The target is the bacterial phosphocarrier protein HPr, which relays phosphoryl groups during sugar uptake. The site is a surface of helices and loops, where exposed hydrophobic side chains lie among polar ones. The binder is an antibody Fv. All structures and binding outcomes here are computed, and nothing has been measured.

Target sequence: MEKLTVTVKTKSGLHARPASMLVGTSKNFSSNITLQKHNKSANGKSIMSVLGIAAKNGDSIEIVAEGTDEAAAIQALKELFEEKLILE

Starting Fv: VH: QLQLQESGPGLVKPSETLTLTCTVSGGSISSSDYVWVWIRQPPGKGLEWIGHIYDGGKTNYNPSLKSRVTVSVDTSKNQFSLKLNSVAATDTALYYCARDDIYGLKAGIDIWGQGTLVTVSS VL: QSALTQPASVSGSPGQSITISCTGTSSDIGYGDFVSWYQQHPGKAPELMIYKVSKRPSGVSDRFSGSKSGNTASLTISGLQAEDEADYYCSSLSDGLQLVFGGGTKLTVL

This is the structural model for those sequences.
């Protein structure tokens, strides 16, 4: 099990485009990927689940990866939030 | 290949409950990649989304029908179902079950059942 | 009742191009990338022609193309053929996770 805490820095939060990029990244890995925000959780490979978490700009999210490639998944998701998503 | 088939009554009396079942063959309803959808089309009219079910039991419904509709899944039978309470003549329609490939590369309804006509009449 | 507005009908001659519009709100069309188009021939189930605004499923002719600008999505059919005569529906996933259909457009090939 590997964990990562990130801050949502996209202006509109985890709306359609950021959510699609997150799901696309998550689907490259066999690990189970869960997003957690306080009282909500989301399947990181489900666009409907990710959108339903309704994360806004400034929200903290814990990402949990569990599987044989969990470390690689966490590294890719770290890169997504710290580098790719800040461009939008 | 994956196929969908609707089953249920063709005639329902006003105020009764309509129950339809969609049987999934050639694939598993338990896949997390898909959303399972109910859509209807009144004779001569357009398509109306009723509701859908995903992630093993999460649902969303058309607000105009939400008080009367329930969608459920039975993984042991590889089926999902529509229950519509208190039907009226305006619920007469061709009912489709469908698969939405929203988790994959597509984000659209790529597989439709044949549709089953339900008439609400005394 | 329909959240997405389409023209009731459009027409064109064989070989021409036609465009069908689909207008919603920022929460329907402007918000996301989940716009789809369906073709429905009489007595048949709808068939997916365009997904994610502009992508074609395998087997769909490249005469069909999709685009979006602001709150309006468009389906364009080039090189119009008799078999293109059908009803066309747009759909979108709204920010409330609701699937929404347009009212449909009847295409007549003259």
């Amino acid at each position: 099990m590997e964990k990562l805490t990130v801050t949502v820095k996209t202006k509109s939060g985890l709306h359609a485009r950021p959510a699609s990029m997150l799901v696309g990244t998550s689907k490259n890995f066999s690990s189970n990927i869960t997003l957690q925000k306080h009282n909500k959780s989301a399947n990181g490979k489900s666009i409907m689940s990710v959108l339903g978490i309704a994360a806004k700009n400034g929200d903290s999210i814990e990402i949990v990866a569990e599987g044989t490639d969990e470390a690689a998944a966490i590294q890719a998701l770290k890169e997504l939030f710290e580098e790719k998503l800040i461009l939008e | 290949q994956l196929q969908l088939q609707e089953s249920g009554p063709g005639l329902v009396k006003p105020s009764e409950t309509l129950t339809l079942t969609c049987t999934v063959s050639g694939g598993s309803i338990s896949s997390s990649d898909y959303v399972w959808v109910w859509i209807r089309q009144p004779p001569g009219k357009g398509l109306e989304w009723i509701g859908h079910i995903y992630d093993g039991g999460k649902t969303n419904y058309n607000p105009s029908l939400k008080s009367r509709v329930t969608v459920s899944v039975d993984t042991s039978k590889n089926q999902f179902s529509l229950k519509l309470n208190s039907v009226a003549a305006t619920d007469t329609a061709l009912y489709y079950c469908a698969r939405d490939d929203i988790y994959g590369l597509k984000a659209g309804i790529d597989i439709w059942g044949q549709g089953t006509l339900v008439t609400v009449s005394s | 009742q329909s959240a997405l507005t389409q023209p009731a009908s459009v027409s064109g001659s064989p070989g021409q191009s036609i465009t069908i519009s689909c207008t919603g709100t920022s929460s329907d069309i402007g918000y996301g990338d989940f716009v789809s188009w369906y073709q429905q021939h009489p007595g048949k189930a709808p068939e997916l022609m365009i997904y994610k605004v502009s992508k074609r499923p395998s087997g769909v002719s490249d005469r069909f193309s999709g685009s979006k600008s602001g709150n309006t999505a468009s389906l364009t059919i080039s090189g119009l053929q008799a078999e293109d005569e059908a009803d066309y529906y747009c759909s979108s996933l709204s920010d409330g996770l609701q699937l929404v259909f347009g009212g449909g457009t009847k295409l007549t090939v003259l």

Antibody residues carry H: (heavy) or L: (light) and are numbered sequentially along each chain; target residues have no prefix. Initially, H:Val35, H:His52, H:Tyr54, H:Ile102, L:Leu93 and L:Leu97 surround Met48, while H:Asp33 forms a salt bridge with Lys27. Each design is compared with the parent sequence, meaning the best one so far.

The first design is H:p.Tyr103Trp/L:p.Asp95Glu. H:Tyr103 in CDR-H3 rests against Lys27, whereas L:Asp95 in CDR-L3 has no steady partner. The pair is predicted to improve binding and is carried forward. Tryptophan still meets Lys27, glutamate stays free, and H:Asp55 gains a hydrogen bond to Ser49. The larger ring may cover the lysine better, but neither mutation is tested alone.

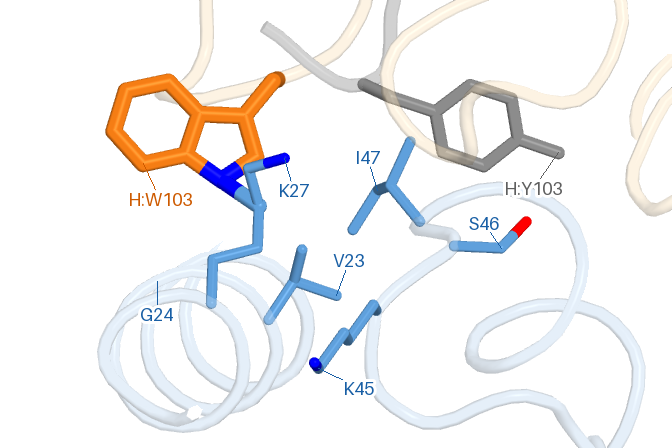
H:p.Tyr103Trp near Lys27 and Lys45, with the old side chain gray, the new one orange and target residues blue. Each close-up shows one of several predicted models, with close polar atoms joined by dashes; the text goes by what most predictions agree on, which may be fewer bonds.

H:p.Ile102Ser replaces a CDR-H3 side chain lying against Ile47 and Met48. This design ranks higher and becomes the parent sequence. Serine hydrogen-bonds to Ser46 and the Met48 backbone, while its own backbone bonds to Ser46 and the Ile47 backbone. A small hydroxyl-bearing residue probably lets the loop approach and satisfy polar groups that isoleucine could only cover.

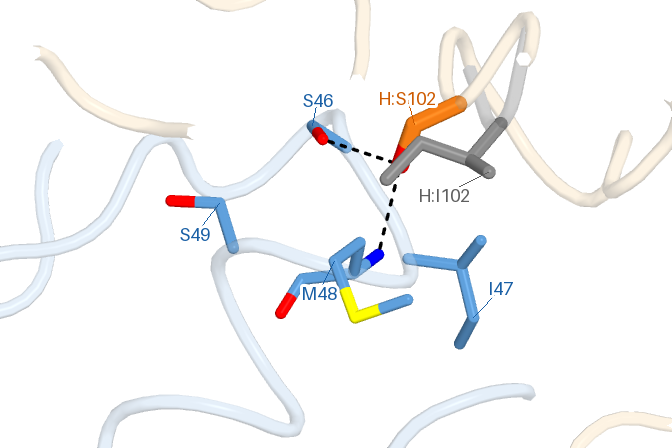
H:p.Ile102Ser beside Ser46, Ile47 and Met48, with the old binder laid onto the new pose.

In H:p.Gly104Arg/L:p.Leu93Val, the CDR-H3 glycine being replaced bonds backbone to backbone with Lys45 and Ile47, and the CDR-L3 leucine touches Met48. The result is expected to be a much weaker binder, and no reliable complex emerges. Arginine may be crowded or repelled near Lys27 and Lys45, and valine may fall short of Met48.

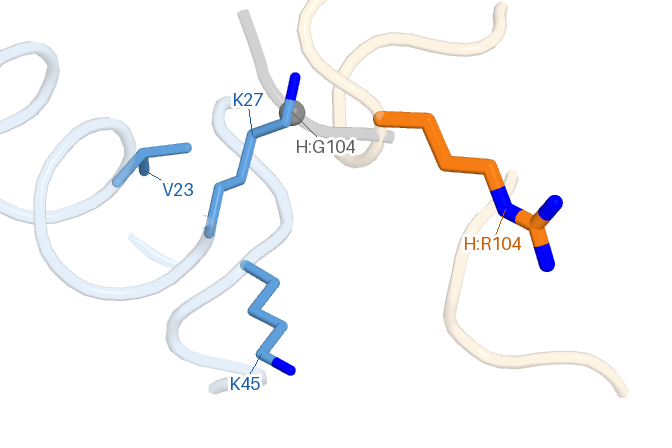
H:p.Gly104Arg laid onto the earlier design's pose, near Val23, Lys27 and Lys45.

H:p.Val35Ile lengthens a CDR-H1 side chain that contacts Met48. The mutation is predicted to impair binding. Isoleucine touches the same methionine, so the contacts do not explain the loss; perhaps the pocket has no room for another carbon.

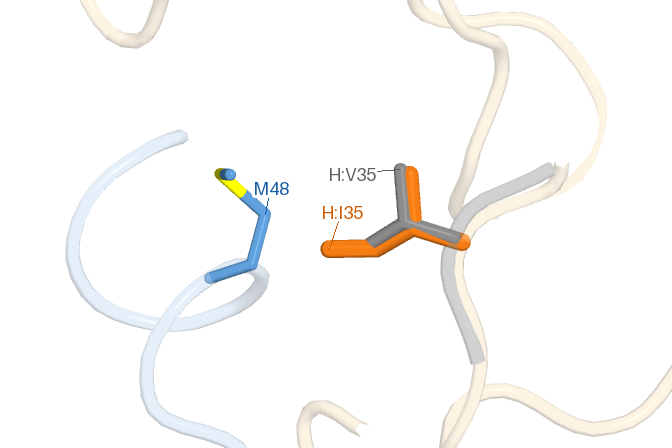
H:p.Val35Ile next to Met48.

L:p.Tyr31Ala/L:p.Leu93Val trims the CDR-L1 ring covering His15 and Ala16, along with the leucine beside Met48. It ranks far lower. The Fv cannot be placed with confidence, plausibly because both mutations remove nonpolar surface through which the light chain meets HPr.

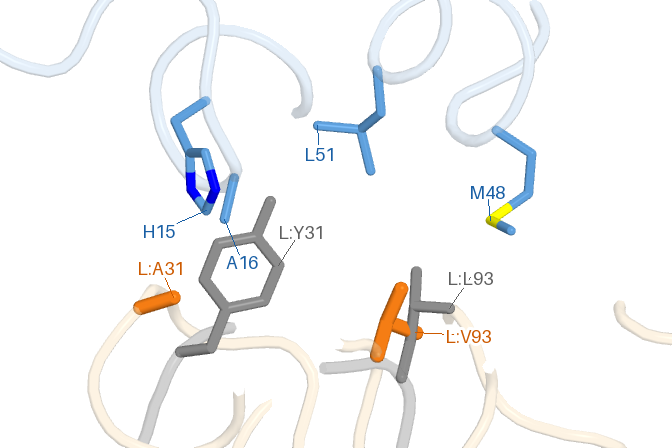
L:p.Tyr31Ala/L:p.Leu93Val with His15, Ala16, Met48 and Leu51.

H:p.Gly104Tyr adds a ring where glycine pairs with the Lys45 and Ile47 backbone. This is expected to reduce affinity. The backbone bonds survive and tyrosine even reaches Lys27, so the cost is not apparent from the contacts. The loop may need a conformation that glycine adopts more easily.

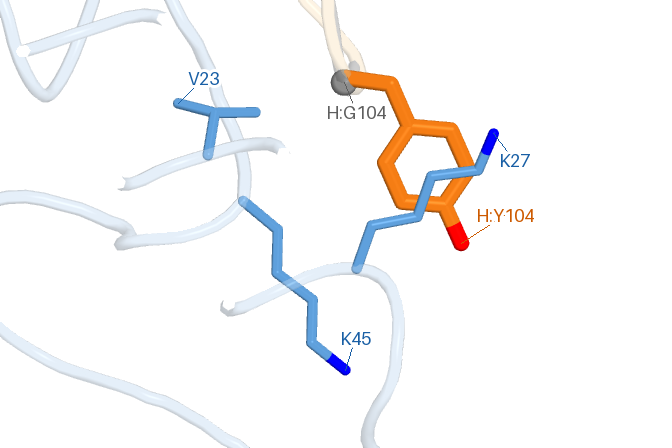
H:p.Gly104Tyr near Val23, Lys27 and Lys45.

Next comes H:p.Trp103Tyr/H:p.Leu105Tyr/L:p.Lys55Glu. In the parent sequence, H:Trp103 now leans on Lys45, H:Leu105 touches Ser20 and Val23, and L:Lys55 in CDR-L2 has no lasting contact. The design is expected to be a stronger binder, and all three mutations are kept. The restored H:Tyr103 stays on Lys45, H:Tyr105 covers Ser20 and Gly24, and L:Glu55 remains free. H:Ser32 gains contact with Asn43, and H:Ser102 trades its backbone bond to Ser46 for a bond to the Ile47 backbone. A flat ring may suit the helix surface left open by small residues, though its contribution is not isolated.

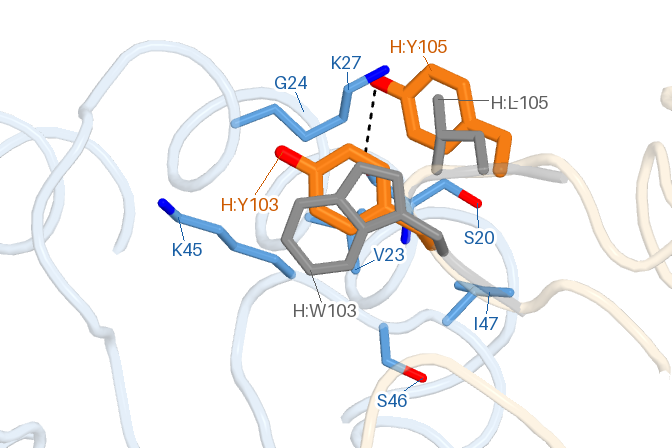
H:p.Trp103Tyr/H:p.Leu105Tyr with Ser20, Val23, Gly24 and Lys45.

H:p.Ser32Arg/H:p.Lys58Leu alters a CDR-H1 serine bonded to Asn43 and Ser46, and a CDR-H2 lysine bonded to the Ser41 backbone. It ranks lower. Arginine bonds to Ser41 and, through its backbone, to Asn43 and Ser46, but leucine only grazes Gly52. The new bonds may not repay the loss of the serine hydroxyl and lysine amine.

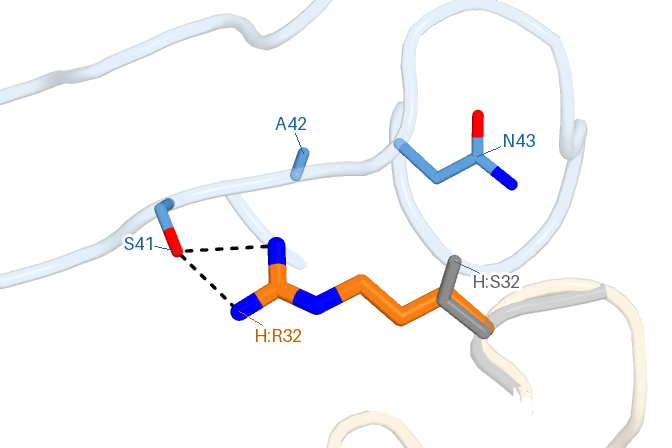
H:p.Ser32Arg beside Ser41, Ala42 and Asn43.

H:p.Ser32Ile/H:p.Ala107Val/L:p.Tyr31Ala changes that same serine, a CDR-H3 alanine brushing Ile47, and the tyrosine on Ala16. Binding is predicted to be severely impaired. Isoleucine touches Asn43 without hydrogen bonding, valine gains nothing, and L:Ala31 scarcely reaches Ala16. The H:Asp33 bond to Asn43, an H:Ser102 bond to Ile47 and the H:Tyr54 contact with Gly52 also disappear. Polar and packing losses probably add up.

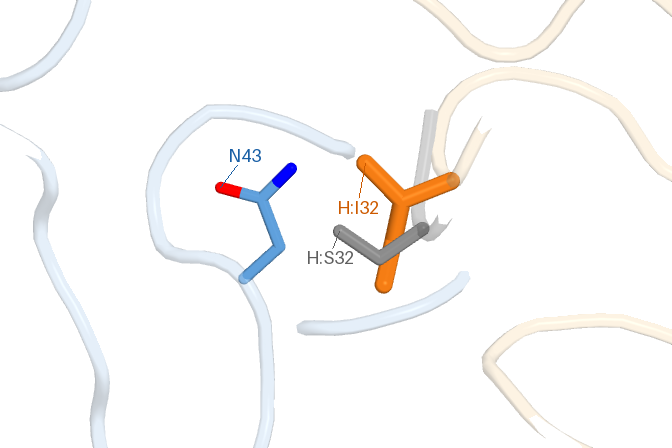
H:p.Ser32Ile next to Asn43.

H:p.Lys58Asp/H:p.Gly104Glu/L:p.Gly32Val replaces the lysine bonded to Ser41, the glycine paired with Lys45 and Ile47, and a CDR-L1 glycine skimming Ala16. A large reduction in affinity is expected. With no dependable structure, the reasons are tentative: aspartate cannot donate lysine's hydrogen bond, and losing the glycines may strain their loops.

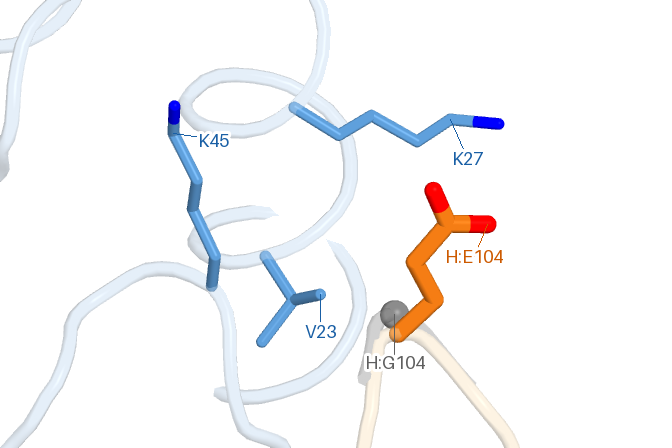
H:p.Gly104Glu near Val23, Lys27 and Lys45.

H:p.Ser32Gly/H:p.Asp55Glu/H:p.Ser102Trp involves residues that hydrogen-bond, respectively, to Asn43 and Ser46, to Ser49, and to the stretch from Ser46 to Met48. The design ranks far lower. Glycine keeps only the backbone bond to Ser46, glutamate rests on Asn43, and tryptophan lies across Ile47, Met48 and Leu51. Nearby contacts rearrange, with H:Asp33 moving from Asn43 to Lys27. Added hydrophobic contact seems a poor substitute for the lost hydrogen bonds.

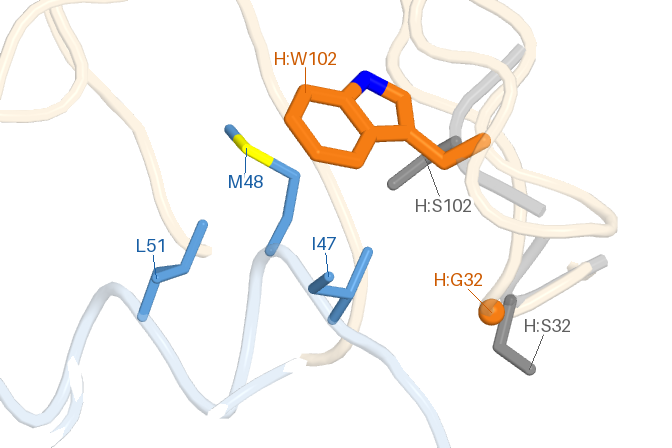
H:p.Ser32Gly/H:p.Ser102Trp with Ile47, Met48 and Leu51, the old binder laid onto the new pose.

In H:p.Tyr54Gln/L:p.Tyr31Met/L:p.Glu95Ser, the outgoing CDR-H2 tyrosine spans Met48 and Gly52, the light-chain tyrosine meets Ala16, and the glutamate just reaches His15. This is expected to be a much weaker binder. Glutamine bonds to the Ser49 backbone, methionine brushes Ser12, Ala16 and Arg17, and serine finds no stable partner. H:Asp55 and H:Lys58 lose their hydrogen bonds. Flexible chains probably cannot replace the broad faces of the rings.

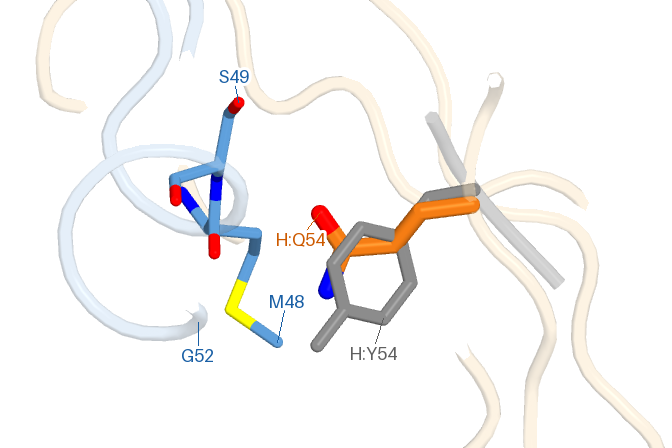
H:p.Tyr54Gln beside Met48, Ser49 and Gly52.

H:p.Asp55Gln/H:p.Gly104Val/L:p.Tyr31Ser exchanges the CDR-H2 aspartate bonded to Ser49, the backbone-pairing glycine, and the ring on Ala16. The combination is predicted to impair binding greatly, and its placement is uncertain. Branched valine may restrict the CDR-H3 backbone, although either accompanying mutation could contribute.

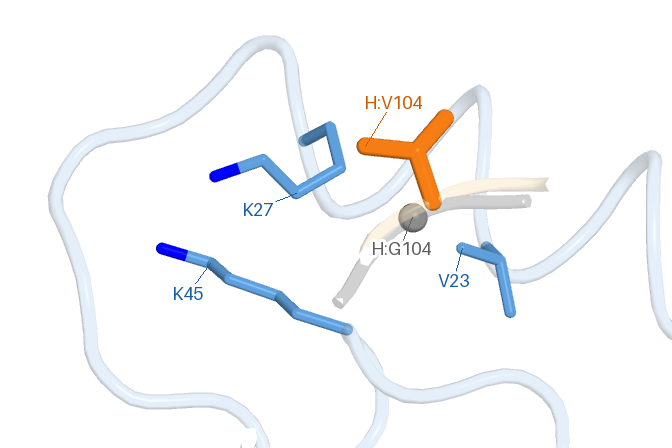
H:p.Gly104Val near Val23, Lys27 and Lys45.

H:p.His52Val/H:p.Lys58Tyr/L:p.Tyr31Trp acts on the CDR-H2 histidine against Met48, the lysine bonded to Ser41, and the tyrosine on Ala16. It ranks much lower. Valine loses the target, while H:Tyr58 keeps the Ser41 bond and adds Lys40, and tryptophan covers His15 and Ala16. Despite further new contacts from CDR-H3, the H:Ser102 side chain loses its bonds to Ile47 and Met48, and H:Asp55 releases Ser49. Reshaping the Met48 pocket may disturb the adjacent polar network.

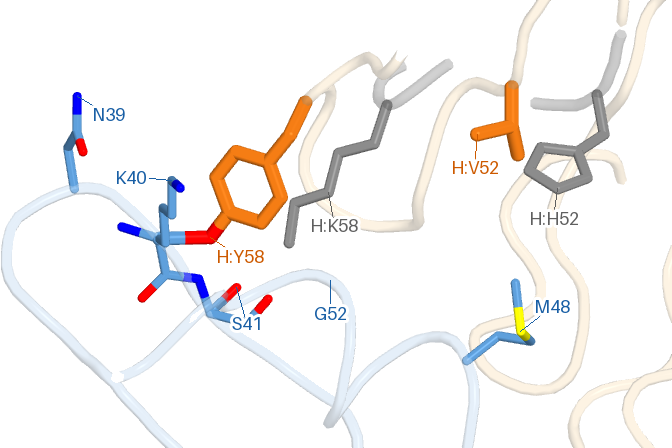
H:p.His52Val/H:p.Lys58Tyr with Lys40, Ser41, Met48 and Gly52.

H:p.Asp55Glu/L:p.Gly32Asn extends the acid bonded to Ser49 and adds a side chain where glycine grazes Ala16. The pair is expected to reduce affinity sharply. Glutamate retains Ser49 and adds a bond to the Asn43 backbone, while asparagine stays marginal. However, H:Tyr54 leaves Gly52 and H:Ser102 loses a bond to Ile47. A subtle displacement is possible, but these modest changes do not fully explain the drop.

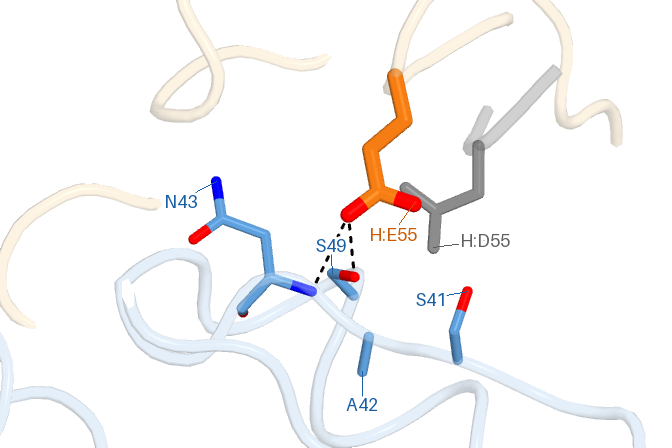
H:p.Asp55Glu near Ser41, Asn43 and Ser49.

H:p.Tyr54Lys swaps the ring over Met48 and Gly52 for a flexible, charged chain. A much weaker binder is expected. Lysine still touches Met48, as H:Ser102 now does, but no longer reaches Gly52. Since glycine leaves the helix backbone exposed, a flat ring probably fits there much better.

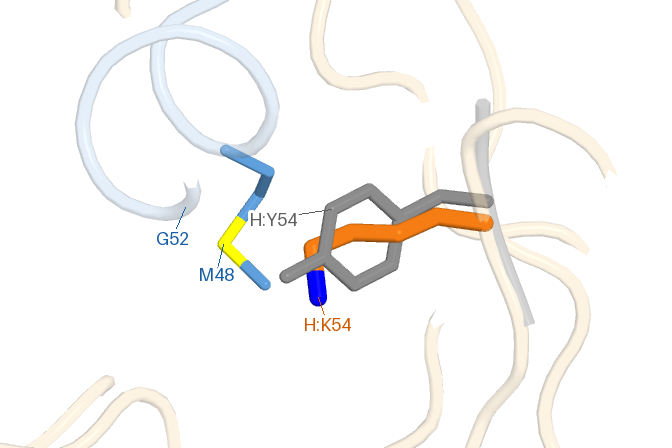
H:p.Tyr54Lys beside Met48 and Gly52.

H:p.Ser102Leu/L:p.Glu95Asn replaces the serine bonded along Ser46 to Met48 and the glutamate at the edge of His15. The design ranks far lower. Leucine contacts Ile47 and Met48 without hydrogen bonds, and asparagine is unengaged. The Fv shifts, H:Ser32 loses Asn43 and Ser46, and H:Asp33 pairs with Lys27. Bulk at H:102 likely prevents the close approach that serine allows.

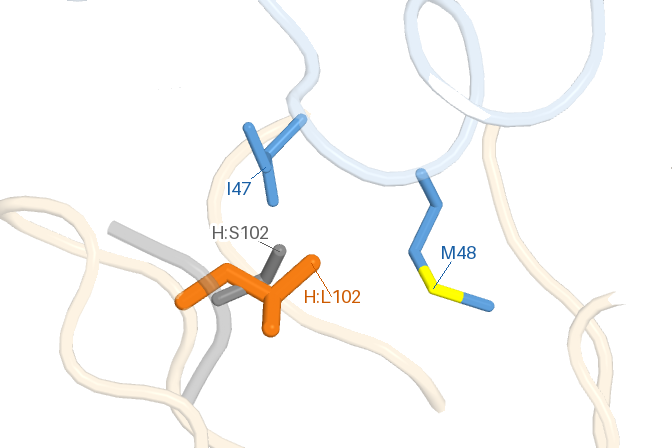
H:p.Ser102Leu with Ile47 and Met48, the old binder laid onto the new pose.

H:p.Ser102Ile/H:p.Tyr105Leu/L:p.Glu95Asp restores starting residues in place of that serine, the tyrosine over Ser20 and Gly24, and the glutamate near His15. It is predicted to impair binding severely, and no trustworthy pose results. Losing the serine's hydrogen bonds is a likely contributor, given the earlier single mutation there.

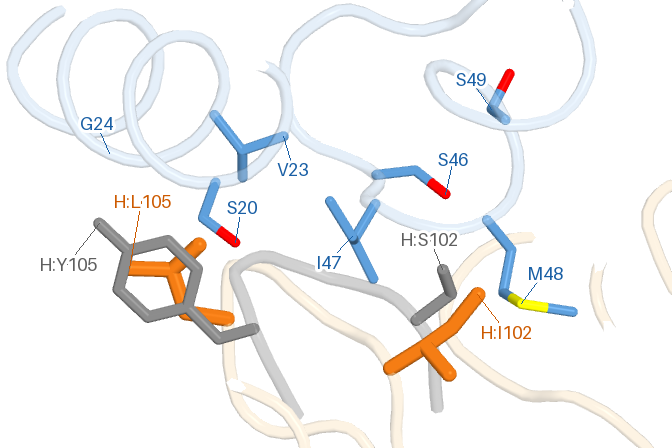
H:p.Ser102Ile/H:p.Tyr105Leu with Ser20, Gly24, Ser46, Ile47 and Met48.

The best design overall is the seventh, which differs from the start by H:p.Ile102Ser/H:p.Leu105Tyr/L:p.Lys55Glu/L:p.Asp95Glu. It ranks far higher than the starting Fv, and its interface is modelled with moderate confidence.

Final Fv: VH: QLQLQESGPGLVKPSETLTLTCTVSGGSISSSDYVWVWIRQPPGKGLEWIGHIYDGGKTNYNPSLKSRVTVSVDTSKNQFSLKLNSVAATDTALYYCARDDSYGYKAGIDIWGQGTLVTVSS VL: QSALTQPASVSGSPGQSITISCTGTSSDIGYGDFVSWYQQHPGKAPELMIYKVSERPSGVSDRFSGSKSGNTASLTISGLQAEDEADYYCSSLSEGLQLVFGGGTKLTVL

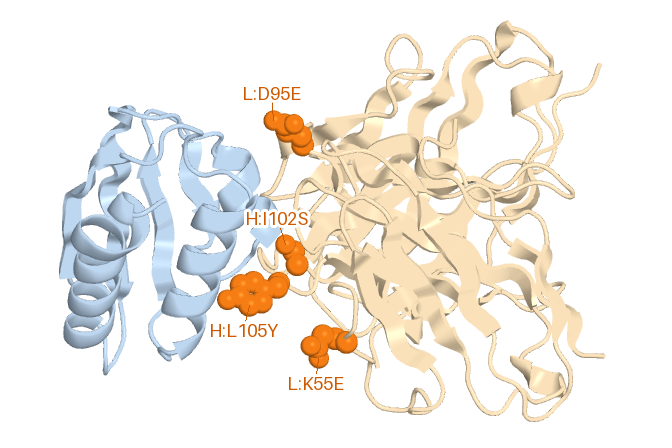
The final complex, with HPr pale blue, the Fv pale orange and side chains that differ from the start as orange spheres.

The predictions favor a binder that encloses Met48 while hydrogen-bonding to the backbone leading into it. In CDR-H3, that means small, polar serine at H:102, the only gain isolated by a single mutation, and glycine at H:104. Aromatic residues flank them, with H:Tyr103 on Lys45 and H:Tyr105 over Ser20 and Gly24.

Around Met48, single mutations support valine at H:35 and tyrosine at H:54. H:His52, L:Leu93 and L:Leu97 complete the pocket, while L:Tyr31 covers Ala16 and L:Phe34 meets Ala16, Ile47 and Leu51. The polar rim of Ser41, Asn43 and Ser49 is matched by hydrogen-bonding side chains at H:Ser32, H:Asp33, H:Asp55 and H:Lys58. These supporting assignments rest on combined mutations or contacts alone, and neither new light-chain glutamate has a demonstrated role.

The predictions argue against hydrophobic bulk at H:102, a side chain at H:104, enlarging H:Val35, or removing the rings beside Met48. Extra contacts at the periphery do not appear to compensate for disturbing the central hydrogen bonds.